User: The target is prefoldin subunit 6 from Pneumocystis: MSLESKLEKKLNSQLQENKLVQKEFSILENEAVIYKLTGPVLVKQEKSEAILNVEKRLEYIETEIKRLETQIKKHNKTLEEQKLDITKLQNQL

The starting nanobody, numbered sequentially along its chain, is: DVQLQESGGGLVQAGGSLRLSCAASGSFLSFDKPGWWRQAPGKEREFVARILPLGIAILADSVKGRFTISIDSAENTLALQMNRLKPEDTAVYYCFAEGDGSYWGQGTQVTVSS

This is the structural model for those sequences.
Amino acid sequence: MSLESKLEKKLNSQLQENKLVQKEFSILENEAVIYKLTGPVLVKQEKSEAILNVEKRLEYIETEIKRLETQIKKHNKTLEEQKLDITKLQNQL
Amino acid sequence: DVQLQESGGGLVQAGGSLRLSCAASGSFLSFDKPGWWRQAPGKEREFVARILPLGIAILADSVKGRFTISIDSAENTLALQMNRLKPEDTAVYYCFAEGDGSYWGQGTQVTVSS
């Protein structure tokens, strides 16, 4: 597995975790309180700020995945062109 | 199937503390929203706390500042630390986890006397 494939898998995992958190925030009961675990301590998070931070994180991760997929597609195209050129040379009589 | 087993319930005076633990046959890290619910006599089961990815915890307003929730991944246990307990915290406390279905423990009784 290439370095690019390992990085894409990691980014997709981060994407799914952030999407789960965003979904839970969207169905949150009015009475529920959001906390961030910092070491052994729960630190209260403002609901609107927590929602915004997850949205920003999702946008960043999605942009990075798109950039990486574009790079992979470009590298694969170059490799296929080189492979085709080699095949053409091999078929010359 | 996943099996959940609560422990740590009991009788405590108002203002006291208890720590509940829930052991699972599978890893808590593989569940989406492990947490705690409670049911007082004659009432519907109510949400207490749950853990999300990224170190996020959700607690009911009624227990904010008094209860904390954590996962010990080395021991594979879900814990609920309950401080400054009140008589209205008296209930059966249930461990909950969600995966390919909903899983509940058998419950542990917490009784807070005045």
């Amino acid at each position: 597995m290439s370095l690019e494939s390992k990085l894409e898998k990691k980014l997709n995992s981060q994407l799914q975790e952030n999407k789960l958190v965003q979904k839970e925030f969207s169905i949150l009961e009015n009475e529920a309180v959001i906390y961030k675990l910092t070491g052994p301590v729960l630190v209260k998070q403002e609901k609107s700020e927590a929602i915004l931070n997850v949205e920003k994180r999702l946008e960043y991760i999605e942009t990075e995945i798109k950039r990486l997929e574009t790079q992979i597609k470009k590298h694969n195209k170059t490799l296929e062109e080189q492979k085709l050129d080699i095949t053409k040379l091999q078929n010359q009589l | 199937d996943v099996q959940l087993q609560e422990s740590g319930g009991g009788l405590v005076q108002a203002g006291g503390s208890l720590r509940l633990s829930c052991a699972a046959s599978g890893s808590f890290l593989s569940f989406d929203k492990p947490g705690w619910w409670r049911q007082a006599p004659g009432k519907e089961r109510e949400f207490v706390a749950r853990i999300l990815p990224l170190g996020i915890a959700i607690l009911a307003d009624s227990v904010k500042g008094r209860f904390t929730i954590s996962i010990d991944s080395a021991e594979n246990t879900l814990a609920l630390q309950m401080n400054r307990l009140k008589p209205e915290d008296t209930a059966v406390y249930y461990c909950f986890a969600e995966g390919d279905g909903s899983y509940w423990g058998q419950g542990t009784q917490v009784t807070v006397s005045s």

All structures and binding outcomes here are computed predictions, not assay results. What does K33R do in the binder's CDR1?

Model: It is predicted to bind about as well as the starting design, which stays the reference. Arg33, like Lys33, lies against target Glu24 and forms a salt bridge with it, so either positive side chain seems to serve.

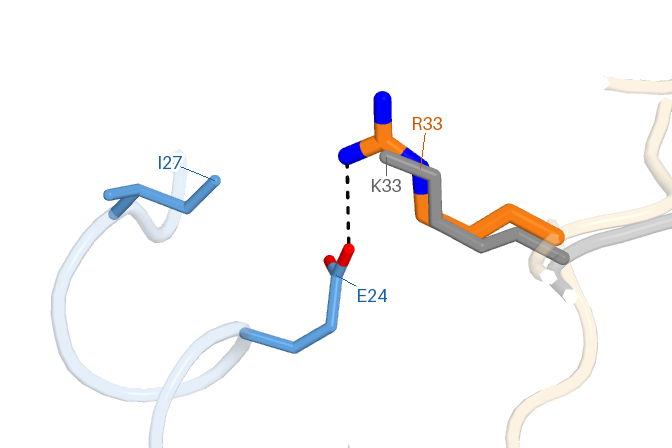
K33R near target Glu24 and Ile27, with the old side chain gray, the new one orange and target residues blue. Only one of the repeated predictions is pictured each time, with dashes for its possible hydrogen bonds; the description keeps to bonds found in a majority of the models.

User: What about G55F, in CDR2?

Model: The calculation has no real preference, and the reference stands. Binder residue 55 keeps its backbone hydrogen bond to target Leu37, but the ring adds no packing. The neighboring binder Leu54 loses its backbone hydrogen bond to target Lys36.

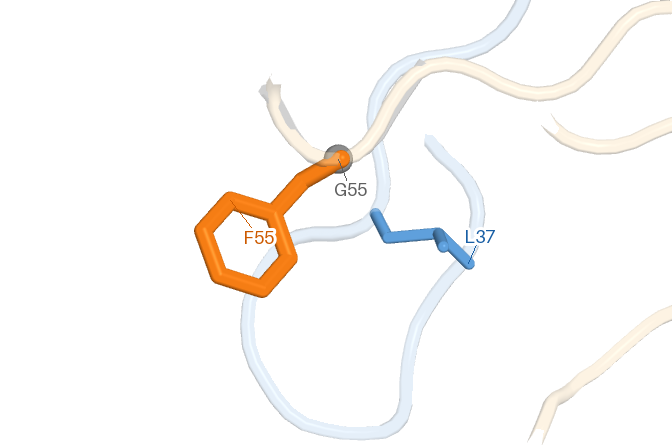
G55F beside target Leu37.

User: And A57W, I58N and L59H together in CDR2?

Model: This variant is predicted to bind far worse. In the reference, binder Ala57 and Leu59 pair backbone to backbone with target strand residues Tyr35 and Val33, while binder Ile58 meets target Leu28 and Ile34. The variant cannot be placed reliably. Added bulk and polarity may upset the pairing, but no single mutation can be blamed.

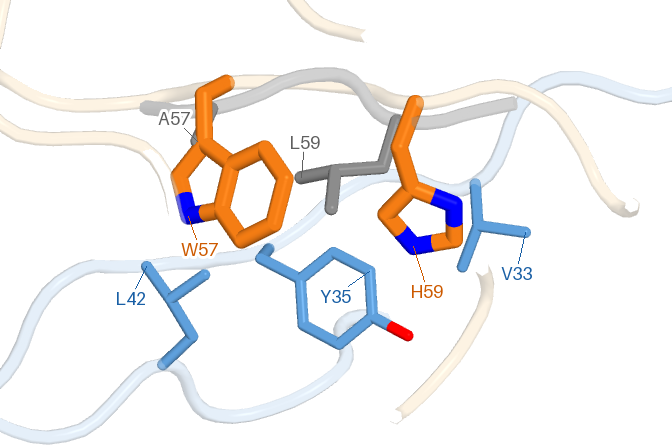
A57W and L59H overlaid on the reference pose, near target Val33, Tyr35 and Leu42.

User: How does L54I fare in CDR2?

Model: It is strongly disfavored by the calculation. Binder Leu54 touches target Asn18 and Val21 and makes a backbone hydrogen bond to target Lys36. With isoleucine, no dependable complex emerges, and the contacts do not explain so large an effect.

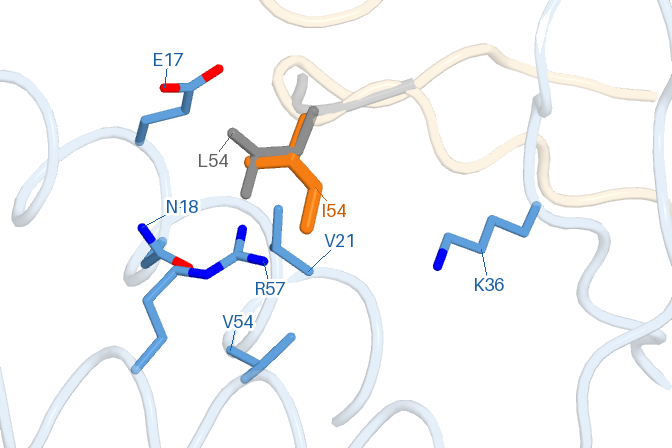
L54I among target Glu17, Asn18, Val21 and Lys36.

User: What happens with R50I, at the start of CDR2?

Model: Predicted binding is essentially unchanged, so Arg50 stays. Its salt bridges to target Glu24 and Glu29 disappear, and Ile50 only grazes Glu24. New packing of binder Leu52 on target Val21, and binder Ile58 on target Phe25, may compensate.

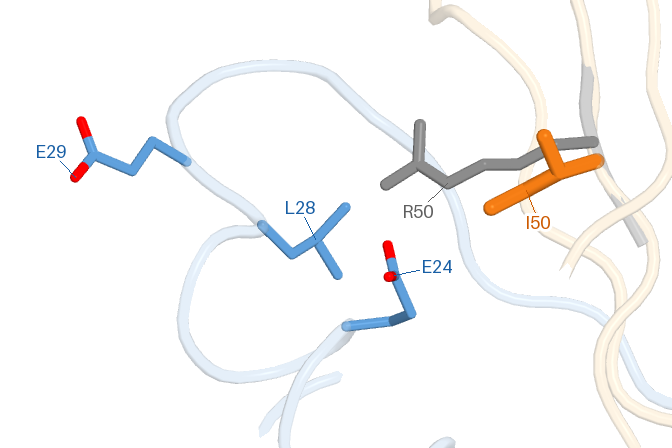
R50I near target Glu24, Leu28 and Glu29.

User: How about R50P, L54G and I56L?

Model: By the model, this variant is much less likely to bind. It has no trustworthy pose. The mutations replace the salt-bridging Arg50 and two binder side chains that cover target Val21. Proline and glycine could also reshape CDR2, but these effects cannot be separated.

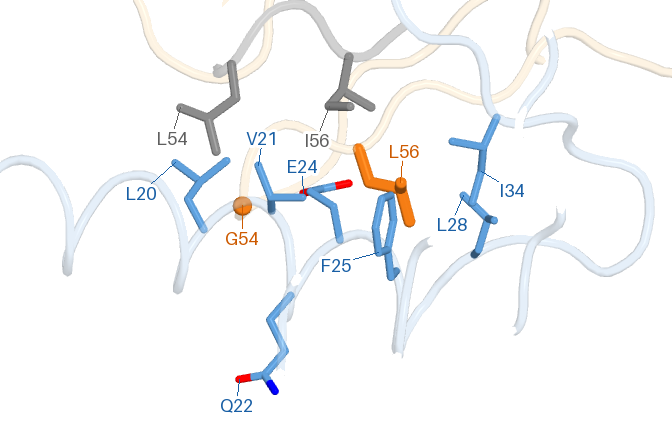
I56L and L54G overlaid on the reference pose, near target Val21, Phe25 and Ile34.

User: What does G55D do?

Model: It is predicted to bind more tightly and becomes the reference. Asp55 keeps the backbone bond to target Leu37 and now rests against target Lys36, whose positive charge may suit it, although no salt bridge appears. Binder Ile51 and Ala57 also gain contact with target Leu37, and binder Leu59 with target Leu42.

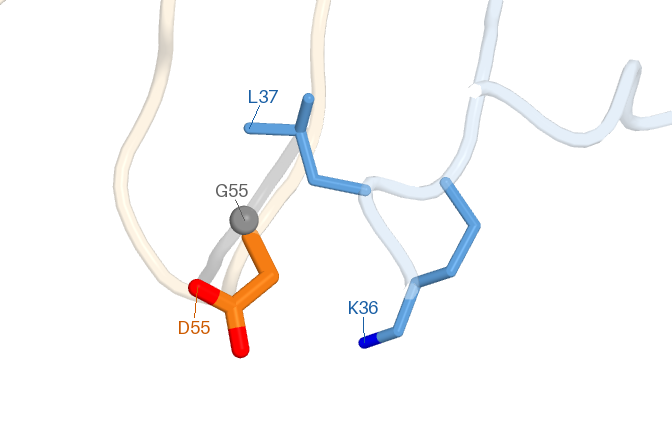
G55D beside target Lys36 and Leu37.

User: With Asp55 in place, what about P53V in CDR2?

Model: The variant is predicted to bind far more weakly. Binder Pro53 sits against Glu17 and Val21 on the target helix, whereas the valine variant finds no reliable placement. Proline's ring may hold the loop in a shape that fits there.

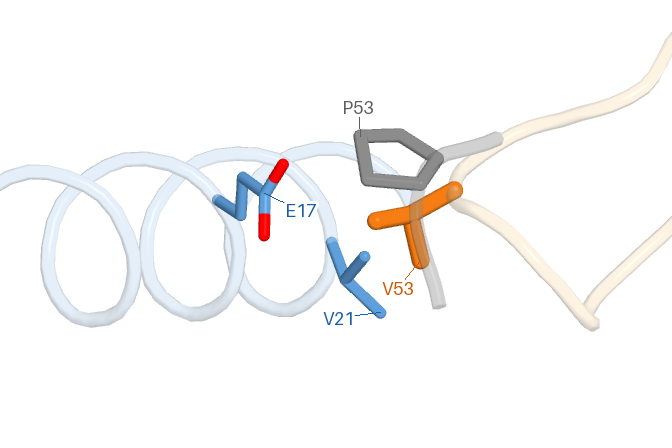
P53V overlaid on the reference pose, near target Glu17 and Val21.

User: And I56W, also in CDR2?

Model: It is favored by the calculation, so Trp56 joins Asp55 in the reference. Ile56 reaches only target Val21 and Phe25. Tryptophan keeps both and extends to target Ile34, Lys36, Gln45, Ala50 and Val54. Its broad ring appears to fill a largely hydrophobic pocket between the target's helices and strands.

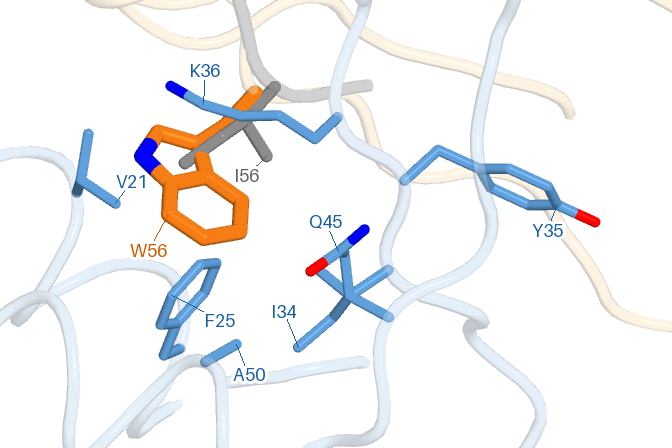
I56W among target Val21, Phe25, Ile34, Lys36, Gln45 and Ala50.

User: How does W56Y compare?

Model: It is predicted to bind worse, and Trp56 stays. Tyrosine retains much of the pocket packing but misses target Gln45 and Ala50. Nearby, binder Leu54 loses its bond to target Lys36, and binder Asp55 its packing on target Leu37. Together, these losses may account for the drop in this setting.

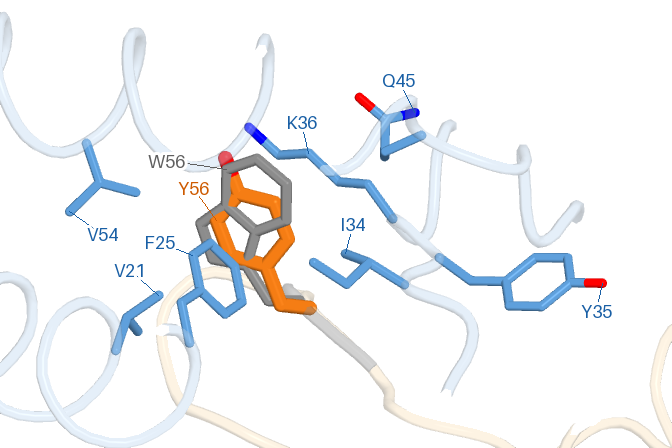
W56Y among target Val21, Phe25, Ile34, Lys36 and Gln45.

User: What about P34K in CDR1, with I51W and L59I in CDR2?

Model: The combination is predicted to bind better, and all three mutations enter the reference. Trp51 lies on target Leu37 and Leu42, where Ile51 has no lasting contact. Ile59 preserves the backbone bond to target Val33 and the packing on target Tyr35, while binder residue 34 makes no stable contact in either form. Covering the leucines may help, but the credit belongs to the set.

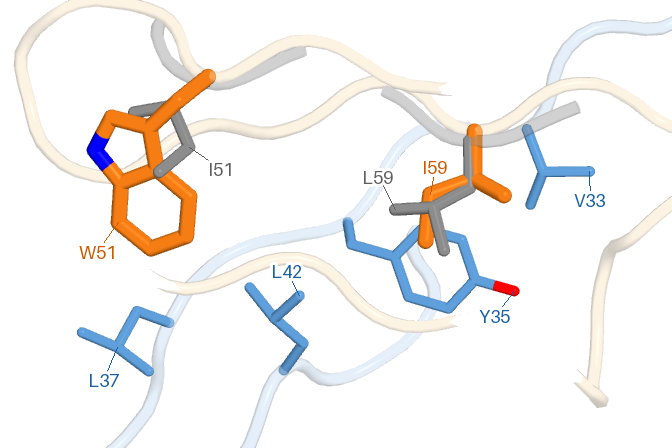
L59I and I51W near target Val33, Tyr35, Leu37 and Leu42.

User: What does W56Q do to this reference?

Model: It makes binding much less likely, by the model. Of the target pocket residues that Trp56 touches, Gln56 keeps only Lys36. A smaller, polar side chain is probably a poor match for target Val21, Phe25 and Ile34.

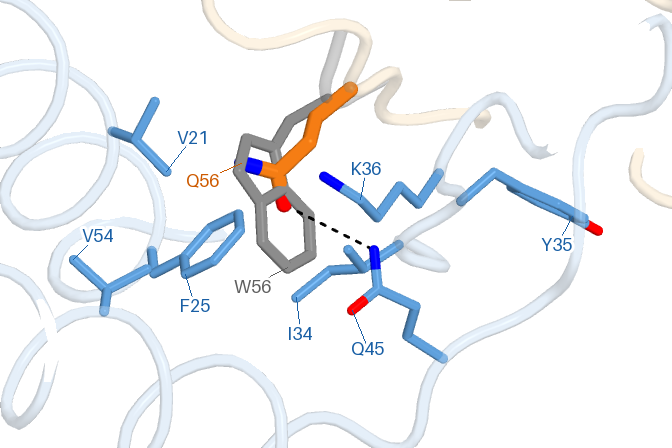
W56Q among target Val21, Phe25, Ile34 and Lys36.

User: And D32Y in CDR1, with W51F and L54P?

Model: This variant is predicted to bind more weakly. Tyr32 touches target Leu20 as Asp32 does, but Phe51 loses target Leu37 and Leu42. Pro54 gives up target Glu17 and Asn18, along with the backbone bond to target Lys36. Proline may distort the loop, though this variant does not isolate it.

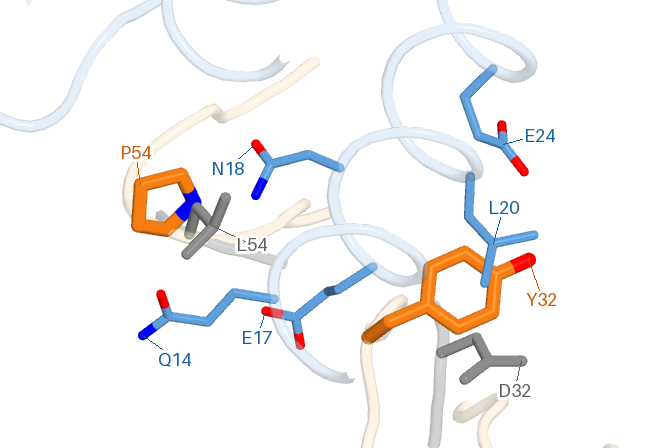
L54P and D32Y near target Glu17, Asn18 and Leu20.

User: How does W56Y fare on the present reference?

Model: Here it is predicted to bind about equally well, and Trp56 is retained. Tyr56 contacts target Val21, Phe25, Ile34 and Lys36, and this time hydrogen-bonds to target Arg57. That bond may offset the smaller ring's shorter reach, so tyrosine's effect seems to depend on the surrounding binder sequence.

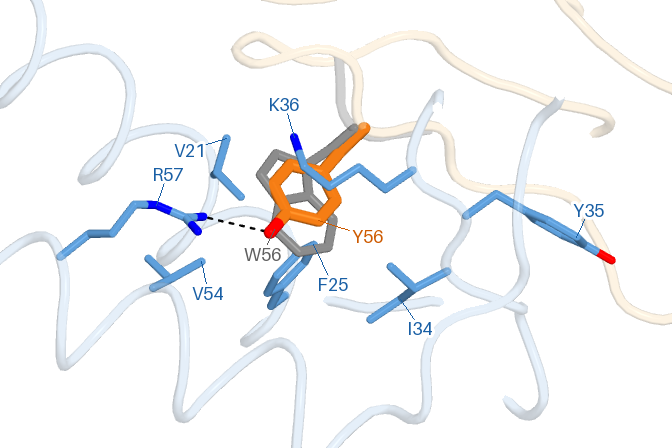
W56Y among target Val21, Phe25, Ile34, Lys36 and Arg57.

User: What about W56L, A57I and I58W?

Model: The calculation strongly disfavors them. Leu56 reaches only target Val21 and Lys36. Ile57 keeps its backbone bond to target Tyr35, but both it and binder Trp51 lose target Leu42. Trp58 adds contact with target Glu24, which apparently cannot make up for an underfilled pocket and the other losses.

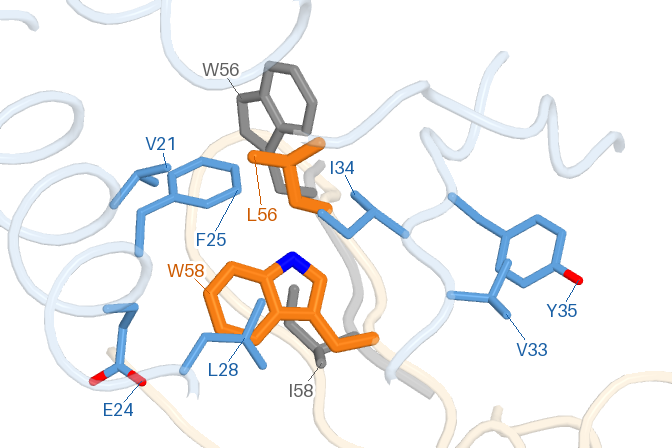
W56L and I58W near target Val21, Glu24, Phe25, Leu28 and Ile34.

User: And R50H, L52I and P53R, all in CDR2?

Model: The variant is predicted to bind worse. His50 loses the salt bridges to target Glu24 and Glu29, and Ile52 adds contact with target Val21. Arg53 gains a salt bridge to target Glu17 but leaves target Leu20 and Val21. Since R50I is tolerated earlier and P53V is not, losing proline is a plausible but unproven cause.

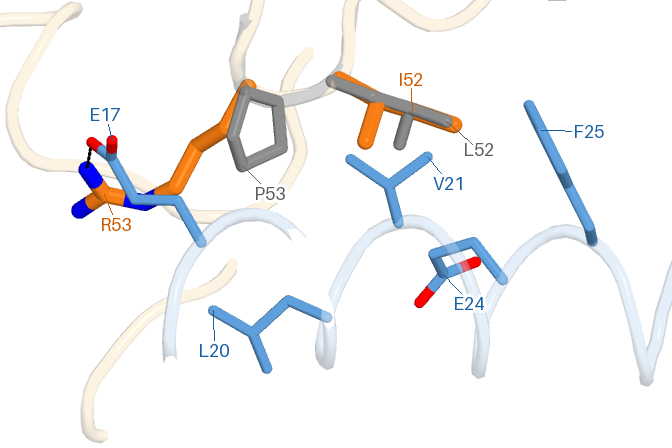
P53R and L52I near target Glu17, Leu20, Val21 and Glu24.

User: What does W51F do alone?

Model: Predicted binding holds about level, and the reference keeps Trp51. Phe51 loses target Leu37 and only brushes target Leu42, while binder Leu52 gains target Phe25. Tryptophan's contacts with those leucines therefore seem dispensable.

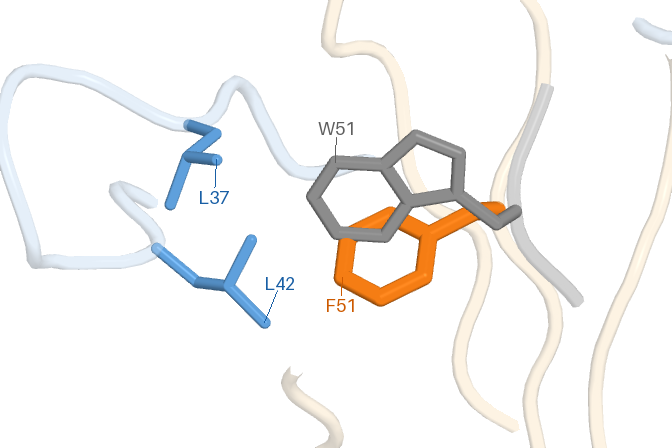
W51F beside target Leu37 and Leu42.

User: And L54I on the present reference?

Model: It is neither favored nor disfavored, so Leu54 stays. Ile54 makes the same contacts with target Glu17 and Asn18 and the same backbone bond to target Lys36. The mutation is strongly disfavored in the starting design, so the changes adopted since may make the interface more forgiving.

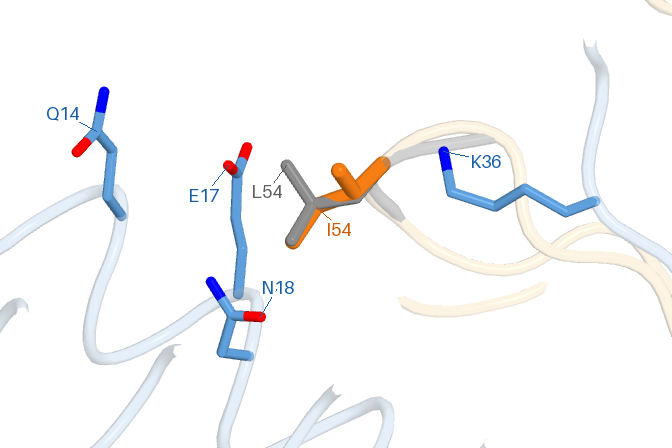
L54I near target Gln14, Glu17, Asn18 and Lys36.

User: What about D32N?

Model: By the model, it is about as likely to bind, and the reference is unchanged. Asn32 rests on target Leu20 just as Asp32 does, suggesting that the negative charge matters little there.

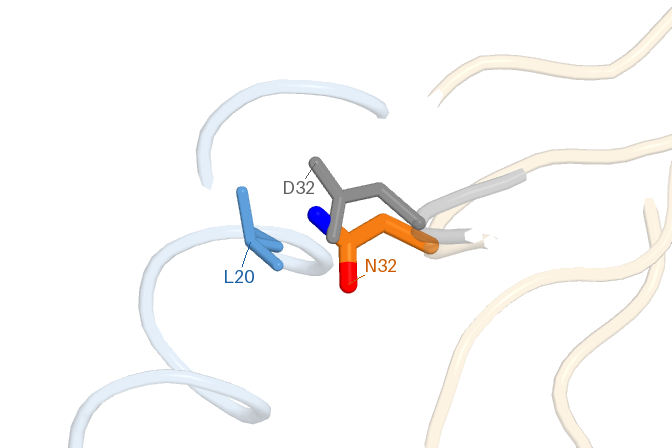
D32N beside target Leu20.

User: Which design is best overall, and what does this target want from a binder?

Model: The best carries P34K, I51W, G55D, I56W and L59I, and is predicted to bind far more tightly than the start, with a confidently modelled interface. Its sequence is: DVQLQESGGGLVQAGGSLRLSCAASGSFLSFDKKGWWRQAPGKEREFVARWLPLDWAIIADSVKGRFTISIDSAENTLALQMNRLKPEDTAVYYCFAEGDGSYWGQGTQVTVSS

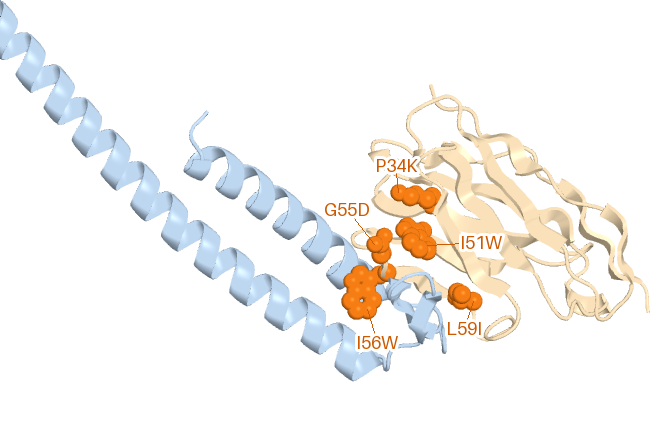
The whole final complex, with the target pale blue, the binder pale orange and side chains that differ from the start as orange spheres.

The predictions favor a CDR2 that pairs with the target's strand, through the backbones of binder residues 55, 57 and 59 and target Leu37, Tyr35 and Val33. They favor a large aromatic at binder position 56, in the pocket around target Val21, Phe25 and Ile34. Tryptophan is the most dependable, with tyrosine matching it in only one setting. Aspartate is preferred at binder position 55.

Around that core, the favored binder keeps Pro53 and an aliphatic residue at 54 against the target helix, a small Ala57, and hydrophobic side chains at 58 and 59. Binder positions 32, 33, 50 and 51 each tolerate the single substitution tried.

The calculation argues against smaller nonaromatic residues at binder position 56 and against replacing Pro53. Combinations that put glycine or proline at 54, or bulk at 57, are also disfavored, though those mutations are never examined alone.